# Design review: a nanobody against Gar1

The binder covers a surface of Gar1 made of a helix, neighboring strands and a loop, where hydrophobic side chains lie among charged ones. The target comes from Methanococcales and is a component of the H/ACA RNA-protein complex.

Target sequence: MEKIELLHETPKGKLIGLGKNQIPIGSMVGITENKKFLRIGIIYDIFGPITRPYVKIIPDDSAKAEIALKNKYLIIKPKNNSKKSYRNKKARKN

Starting nanobody: QVQLVESGGGLVQAEGSLRLSCLVSGDVSRLLLVGWYRQAPGKQREFVARIIWDDSTKYADSVRGRFTISKDNSKKTLYLQMGSLQPEDTAVYYCRLDLSIAYWGQGTQVTVSS

The predicted pose of the binder on its target:
């Protein structure tokens, strides 16, 4: 499970973290708590060394940015969560 | 499937109080990030308050000191205790649960008369 270590928040509310390698721009990042994934935001930009890239994340809102910084680590959304569309369809019908 | 149902809205006089409830049903073991939002006629939906799994809270400046968010994980219920209500608090109040996507309730109307 790939983790992003958060370093700091920019003045405009973006999150800067340290990745491991090749993370796609647009990837969803979040926190797993009690086996459930909480979305924090998306990867907006990647820069610096290819083997230790800096990652710029746009959080969904300031509350999620605070939550992320408190947790200090984010994970990239596991592909398995996207396969649960049946439950999401039922939730959307409400 | 996840459903959110708000209740407790109504008509109240200025300086009055209301307590909103939001029942979360479906495949949800704990309330990880839940919150209240509101939308007045002709305005965009705005943040009111949120609470996370460790019970830490955040409030919009306009409601700080007057509103209190809380939750009961065993009942899968989110609450908003609203005090010192003013006509400017008149809105449809929505509860929200964040997982990999956001889930919203249908809303409950709060009307504060002067």
């Amino acid at each position: 499970m790939e983790k992003i270590e958060l370093l700091h928040e920019t003045p405009k509310g973006k999150l800067i973290g340290l990745g491991k390698n090749q993370i796609p721009i647009g990837s969803m990042v979040g926190i797993t708590e009690n086996k459930k994934f909480l979305r924090i935001g998306i990867i907006y930009d990647i820069f610096g060394p290819i083997t230790r890239p800096y990652v710029k994340i746009i959080p969904d809102d300031s509350a999620k940015a605070e939550i992320a910084l408190k947790n200090k680590y984010l994970i990239i959304k596991p592909k398995n969560n996207s396969k649960k569309s049946y439950r999401n369809k039922k939730a959307r019908k409400n | 499937q996840v459903q959110l149902v708000e209740s407790g809205g109504g008509l109240v006089q200025a300086e009055g109080s209301l307590r909103l409830s939001c029942l979360v049903s479906g495949d949800v073991s704990r309330l990880l990030l839940v919150g209240w939002y509101r939308q007045a006629p002709g305005k965009q939906r705005e943040f009111v308050a949120r609470i996370i799994w460790d019970d830490s809270t955040k409030y919009a400046d306009s409601v700080r000191g007057r509103f209190t968010i809380s939750k009961d994980n065993s009942k899968k219920t989110l609450y908003l205790q609203m005090g010192s209500l003013q006509p400017e608090d008149t809105a449809v109040y929505y509860c929200r649960l964040d997982l990999s996507i956001a889930y919203w309730g249908q809303g409950t109307q709060v009307t504060v008369s002067s």

All structures and effects on binding described here come from computation, with none measured. Numbering is sequential along each chain, without an antibody numbering scheme. Mutations are always in the binder, and each step is compared with the current lead, initially the starting nanobody.

## Step 1: Ser29Pro

The predicted effect of Ser29Pro is neutral. In CDR1, serine only grazes target Asn34 and Lys36. Proline rests against Lys36, and the binder's Asp27 gains a backbone hydrogen bond to that lysine. These contacts bring no clear advantage, so serine stays.

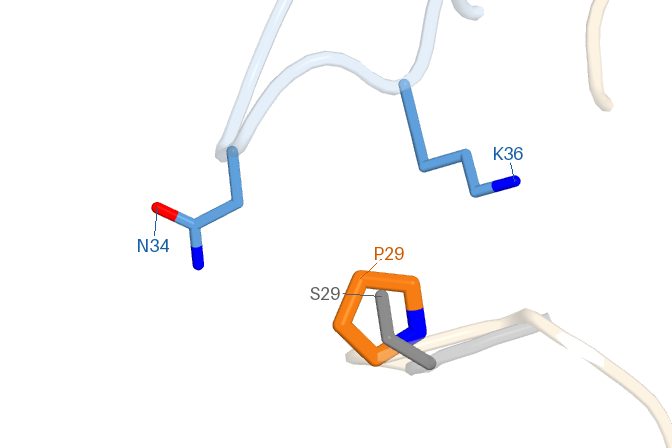
Ser29Pro near target Asn34 and Lys36, with the old side chain gray, the new one orange and target residues blue. These views use one predicted model apiece and draw its polar contacts as dashes; the text goes by what most predictions agree on, which may be fewer bonds.

## Step 2: Leu99Ala/Ser100Ile

With Leu99Ala/Ser100Ile, the nanobody is more likely to bind, by the model. In CDR3, position 99 keeps its backbone hydrogen bond to target Arg39, which needs no particular side chain. Position 100 trades a backbone bond with target Phe37 for packing against Met28. That hydrophobic pairing may explain the gain, though the mutations are not separated. Both enter the current lead.

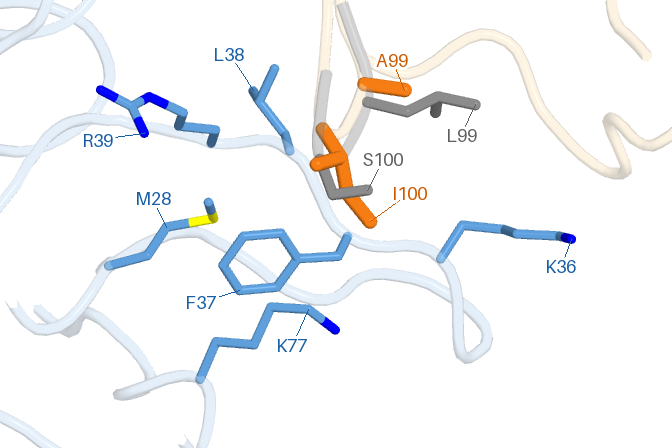
Leu99Ala/Ser100Ile beside target Met28, Phe37 and Arg39.

## Step 3: Ser29Arg/Leu33Glu

Ser29Arg/Leu33Glu is computed to be strongly unfavorable, and the binder cannot be placed reliably. Leu33, in CDR1, normally nestles against target Leu38, Lys64 and Ile67. Glutamate would put a charge in this largely hydrophobic site, while Arg29 could repel target Lys36. Either could be responsible, and neither is kept.

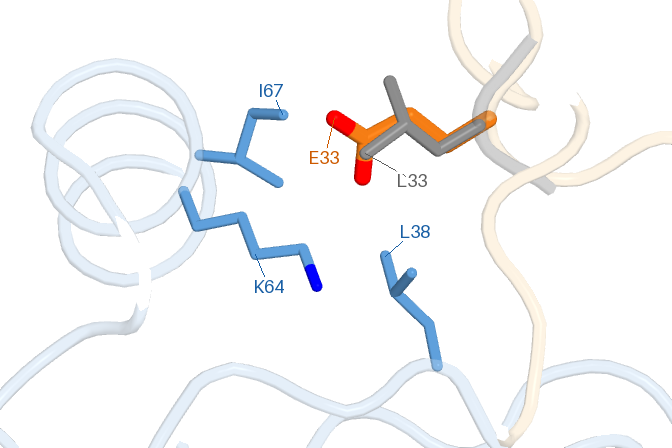
Leu33Glu laid onto the earlier pose, with target Leu38, Lys64 and Ile67.

## Step 4: Asp98Glu

Asp98Glu has a sharply negative predicted effect. Asp98, in CDR3, lies against target Lys64 and forms a salt bridge with it, whereas the variant has no dependable binding position. Glutamate keeps the charge but is one carbon longer, suggesting that geometry matters here. Aspartate stays.

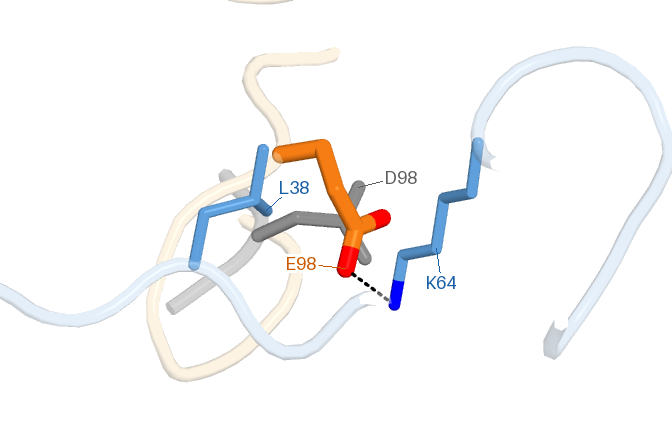
Asp98Glu near target Leu38 and Lys64.

## Step 5: Arg30Gly

Arg30Gly is computed to be favorable. Arginine leans on target Asn34, while glycine makes no lasting contact, so contacts do not explain the gain. Glycine may let CDR1 bend more readily, or help by removing positive charge near target Lys36. It joins the current lead.

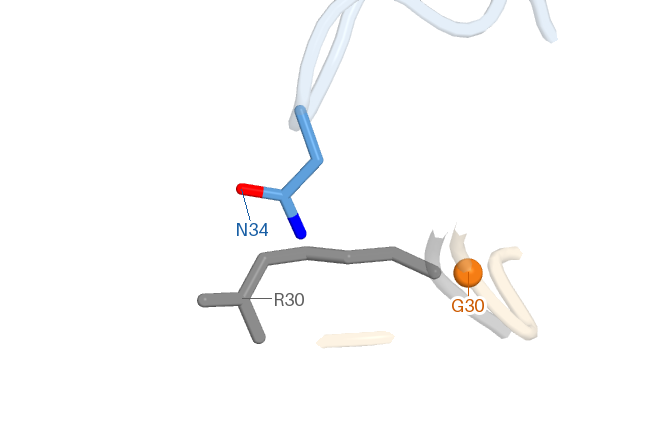
Arg30Gly beside target Asn34.

## Step 6: Leu33Phe/Asp98Val

The model makes Leu33Phe/Asp98Val far less likely to bind and leaves its placement uncertain. Phenylalanine may crowd the site leucine fills between target Leu38, Lys64 and Ile67, and valine cannot form a salt bridge with Lys64. The damage cannot be apportioned, and both are dropped.

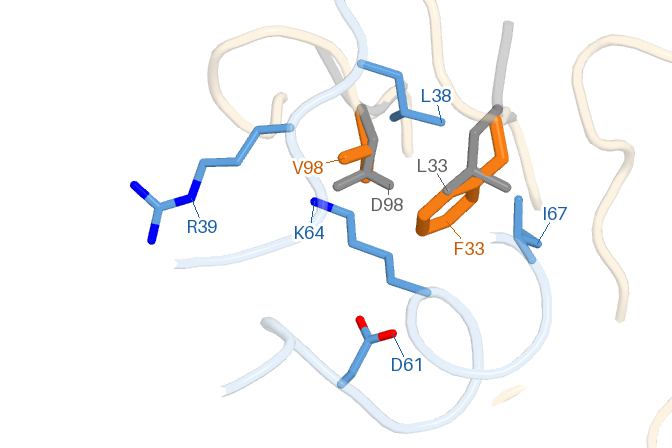
Leu33Phe/Asp98Val laid onto the earlier pose, with target Leu38, Lys64 and Ile67.

## Step 7: Ser29Pro

On the lead containing Gly30, the predicted effect of Ser29Pro is positive. Serine here hydrogen-bonds to the backbone of target Asn34 and lies against Lys36, which proline merely brushes. The benefit may therefore come from loop shape, with proline restraining a backbone that glycine has loosened. The mutation that was neutral in step 1 is now carried forward.

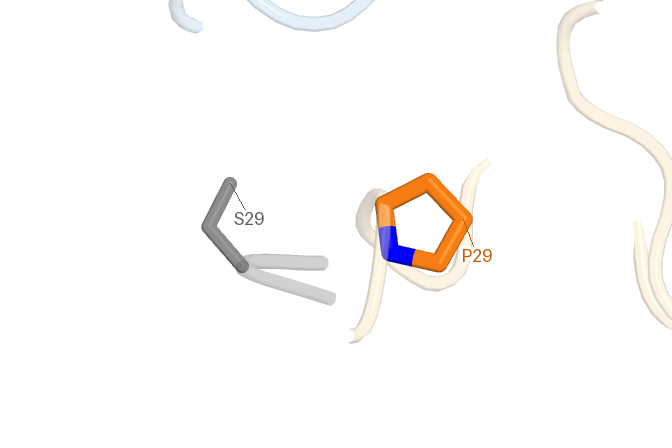
Ser29Pro with the old binder laid onto the new pose, and no target residue close enough to be drawn.

## Step 8: Gly30Lys/Leu33Val

Gly30Lys/Leu33Val is computed to be highly unfavorable, with no convincing arrangement of the complex. Lysine restores positive charge where glycine skims target Lys36, and valine shortens the side chain facing Leu38, Lys64 and Ile67. This step cannot distinguish their effects, and the current lead stands.

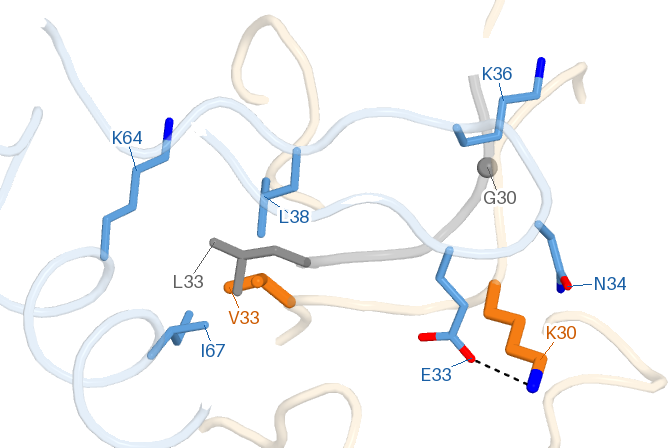
Gly30Lys/Leu33Val with target Lys36, Leu38, Lys64 and Ile67.

## Step 9: Ile100Asp

Ile100Asp leaves the design less likely to bind, by the model. The packing against target Met28 disappears, and aspartate has only glancing contact with Phe37, Arg39 and Lys77. The nearby positive charges apparently cannot compensate for a lost hydrophobic contact, so isoleucine stays.

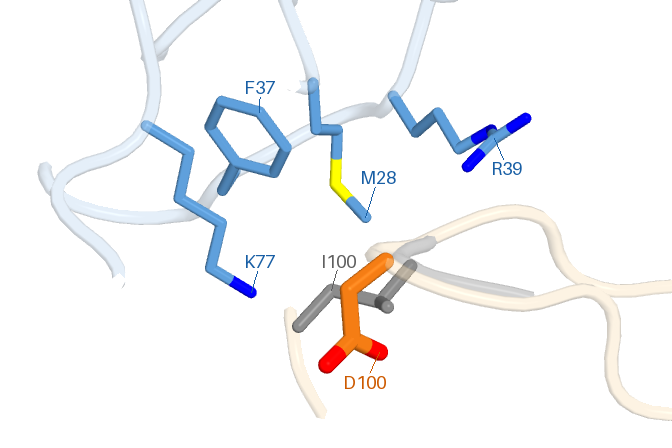
Ile100Asp among target Met28, Phe37, Arg39 and Lys77.

## Step 10: Leu33Val

Alone, Leu33Val has a large negative predicted effect, and the model cannot settle on a placement. Valine is hydrophobic but shorter and branched nearer the backbone, so it probably cannot reach target Leu38, Lys64 and Ile67 as leucine does. This mutation could account for step 8 by itself, leaving the effect of Lys30 unknown. Leucine remains.

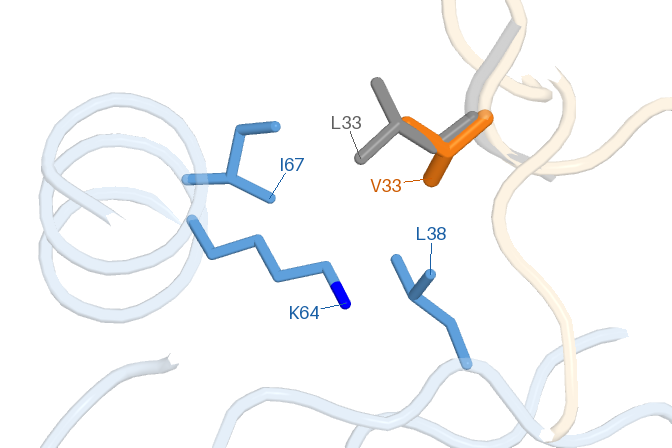
Leu33Val laid onto the earlier pose, with target Leu38, Lys64 and Ile67.

## Step 11: Leu32Tyr

By the model, Leu32Tyr is much less likely to bind. Leucine, in CDR1, touches target Glu33, Lys36, Phe37 and Leu38, but tyrosine keeps only Glu33. The binder's Trp53 loses its contact with Glu33, and its Lys58 loses a salt bridge to Glu66.

New salt bridges, from binder Asp27 to target Lys36 and binder Arg50 to target Glu66, do not make up for this, nor does Pro29 settling against Lys36. The ring probably fits poorly along the strand, and it is not kept.

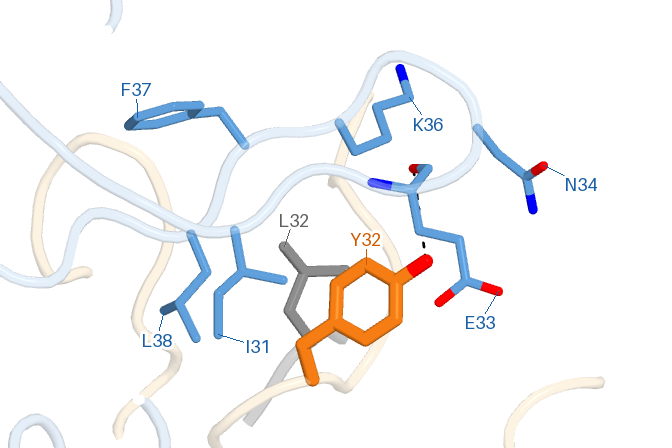
Leu32Tyr beside target Glu33, Lys36, Phe37 and Leu38.

## Step 12: Ile100Gly

The predicted effect of Ile100Gly is severely negative, and the binder's position becomes uncertain. Glycine offers no side chain to target Met28 and may also loosen the stretch of CDR3 that pairs with the target's strand. Together with step 9, this supports keeping isoleucine.

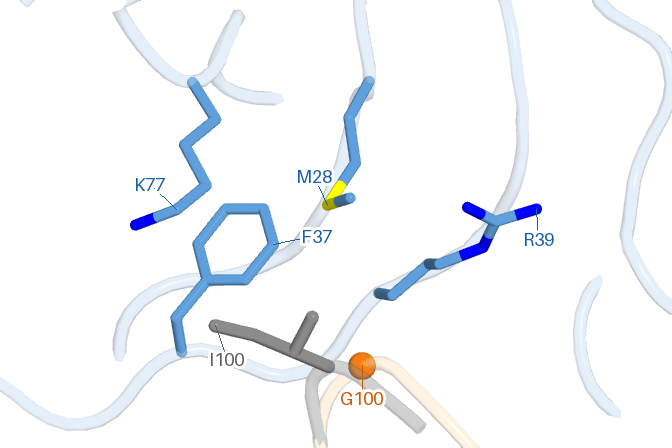
Ile100Gly laid onto the earlier pose, with target Met28, Phe37, Arg39 and Lys77.

## Step 13: Pro29Leu

Pro29Leu is computed to be very unfavorable. Leucine makes fuller contact with target Lys36 than proline does, so contacts do not explain the loss. Proline's restraint on the backbone seems the more valuable property in this loop, and it is retained.

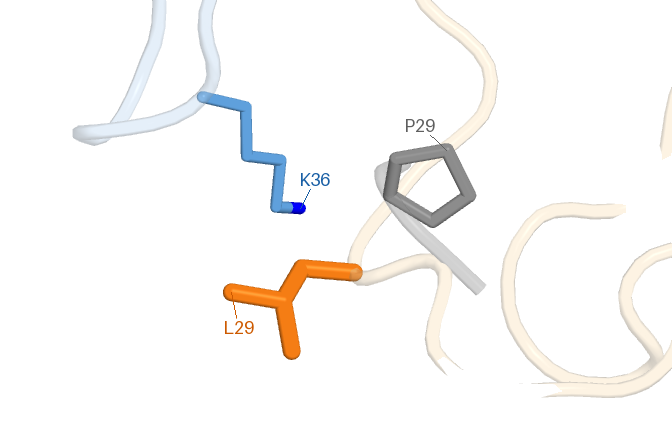
Pro29Leu beside target Lys36.

## Step 14: Gly30Asp/Lys58Gln

Gly30Asp/Lys58Gln makes binding far less likely, by the model, and yields no trustworthy complex. Lys58, in CDR2, lies against target Glu66 and forms a salt bridge that neutral glutamine cannot supply. Aspartate might suit the charge of target Lys36, but it lacks glycine's backbone freedom. The cause is unresolved, and neither mutation is kept.

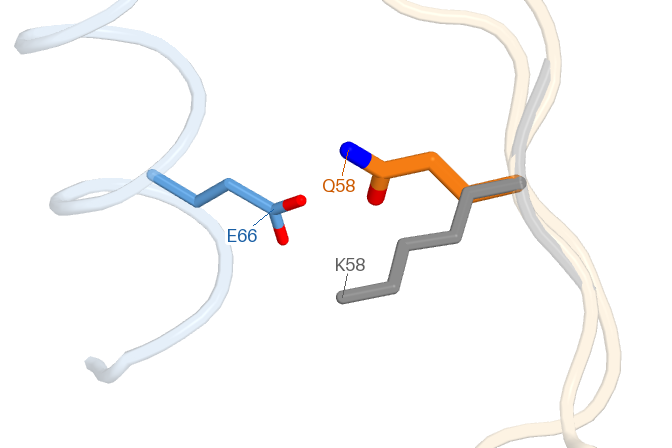
Lys58Gln laid onto the earlier pose, with target Glu66.

## Step 15: Val28Phe/Trp53Phe

Val28Phe/Trp53Phe has a positive predicted effect. Position 28 only brushes target Lys36 before and after. In CDR2, Trp53 touches target Ile31, Glu33 and Ile67, while the smaller phenylalanine lies on the helix at Ile67 and Lys70.

CDR1 contacts shift too. Asp27 gains packing and a salt bridge with target Lys36, and Pro29 reaches Glu33. Meanwhile, Leu32 loses target Lys36 and Phe37, and Leu33 loses Leu38. The loops may be seating better overall, but neither mutation can be credited alone. Both enter the current lead.

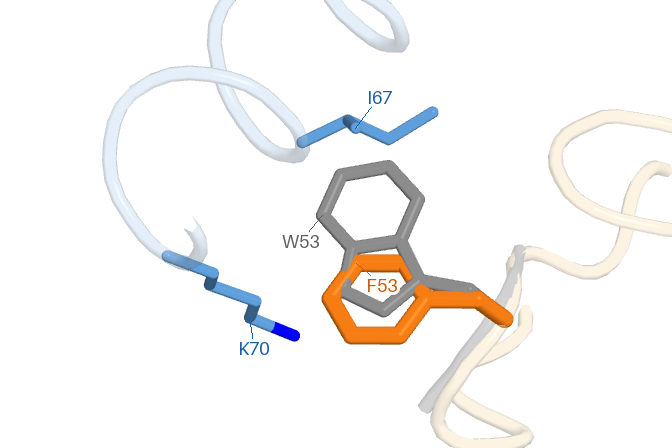
Trp53Phe near target Ile67 and Lys70, with the old binder laid onto the new pose.

## Step 16: Pro29Ser

Reverting with Pro29Ser is computed to be strongly unfavorable. Proline now rests against target Glu33 and Lys36 and makes a backbone hydrogen bond to Asn34, whereas serine keeps only Lys36. The binder's Asp27 loses packing against Lys36, and its Leu33 and Arg50 lose target Ala63.

Gains between binder Leu33 and target Leu38, and from binder Ile52 and Ser56 to target Lys70, do not compensate. Proline stays, again probably because it holds this version of CDR1 in shape.

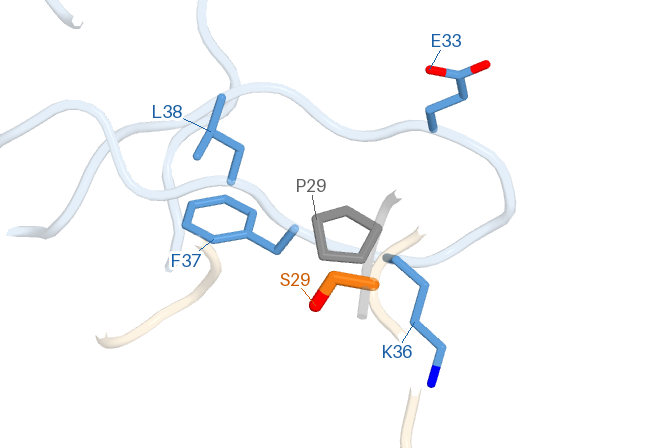
Pro29Ser with target Glu33, Lys36, Phe37 and Leu38.

## The resulting design

The best design comes from step 15 and carries Val28Phe/Ser29Pro/Arg30Gly/Trp53Phe/Leu99Ala/Ser100Ile. By the model, it is far more likely to bind than the starting nanobody, and its interface is predicted with confidence.

Final sequence: QVQLVESGGGLVQAEGSLRLSCLVSGDFPGLLLVGWYRQAPGKQREFVARIIFDDSTKYADSVRGRFTISKDNSKKTLYLQMGSLQPEDTAVYYCRLDAIIAYWGQGTQVTVSS

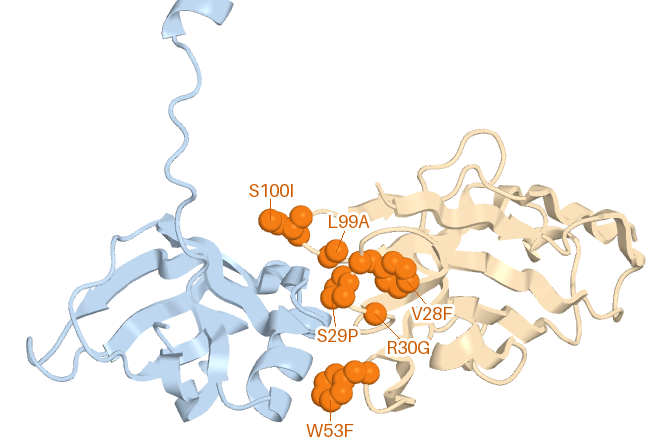
The whole final complex, with the target pale blue, the binder pale orange and side chains that differ from the start as orange spheres.

## What this target wants from a binder

The predictions favor a closely fitted hydrophobic center. Binder Leu32 covers target Glu33 and Leu38, Leu33 meets Ala63, Lys64 and Ile67, and Ile52 and Phe53 also lie on Ile67. In CDR3, they favor a substantial hydrophobic side chain at position 100 against target Met28, alongside backbone hydrogen bonds to Phe37 and Arg39. Alanine suffices at position 99.

Around this center, the modelled charges pair up: binder Asp27 with target Lys36, Asp54 with Lys70, Arg50 with Glu66, and Asp98 with Lys64. Of these, only Asp98 is tested, and even glutamate is a poor substitute. In CDR1, the predictions favor Pro29 beside Gly30, probably for loop shape.

They argue against tyrosine at 32, valine at 33, aspartate or glycine at 100, and replacing Pro29 once Gly30 is present. Matching hydrophobicity or charge appears insufficient on this surface unless the side chain's length and shape also fit.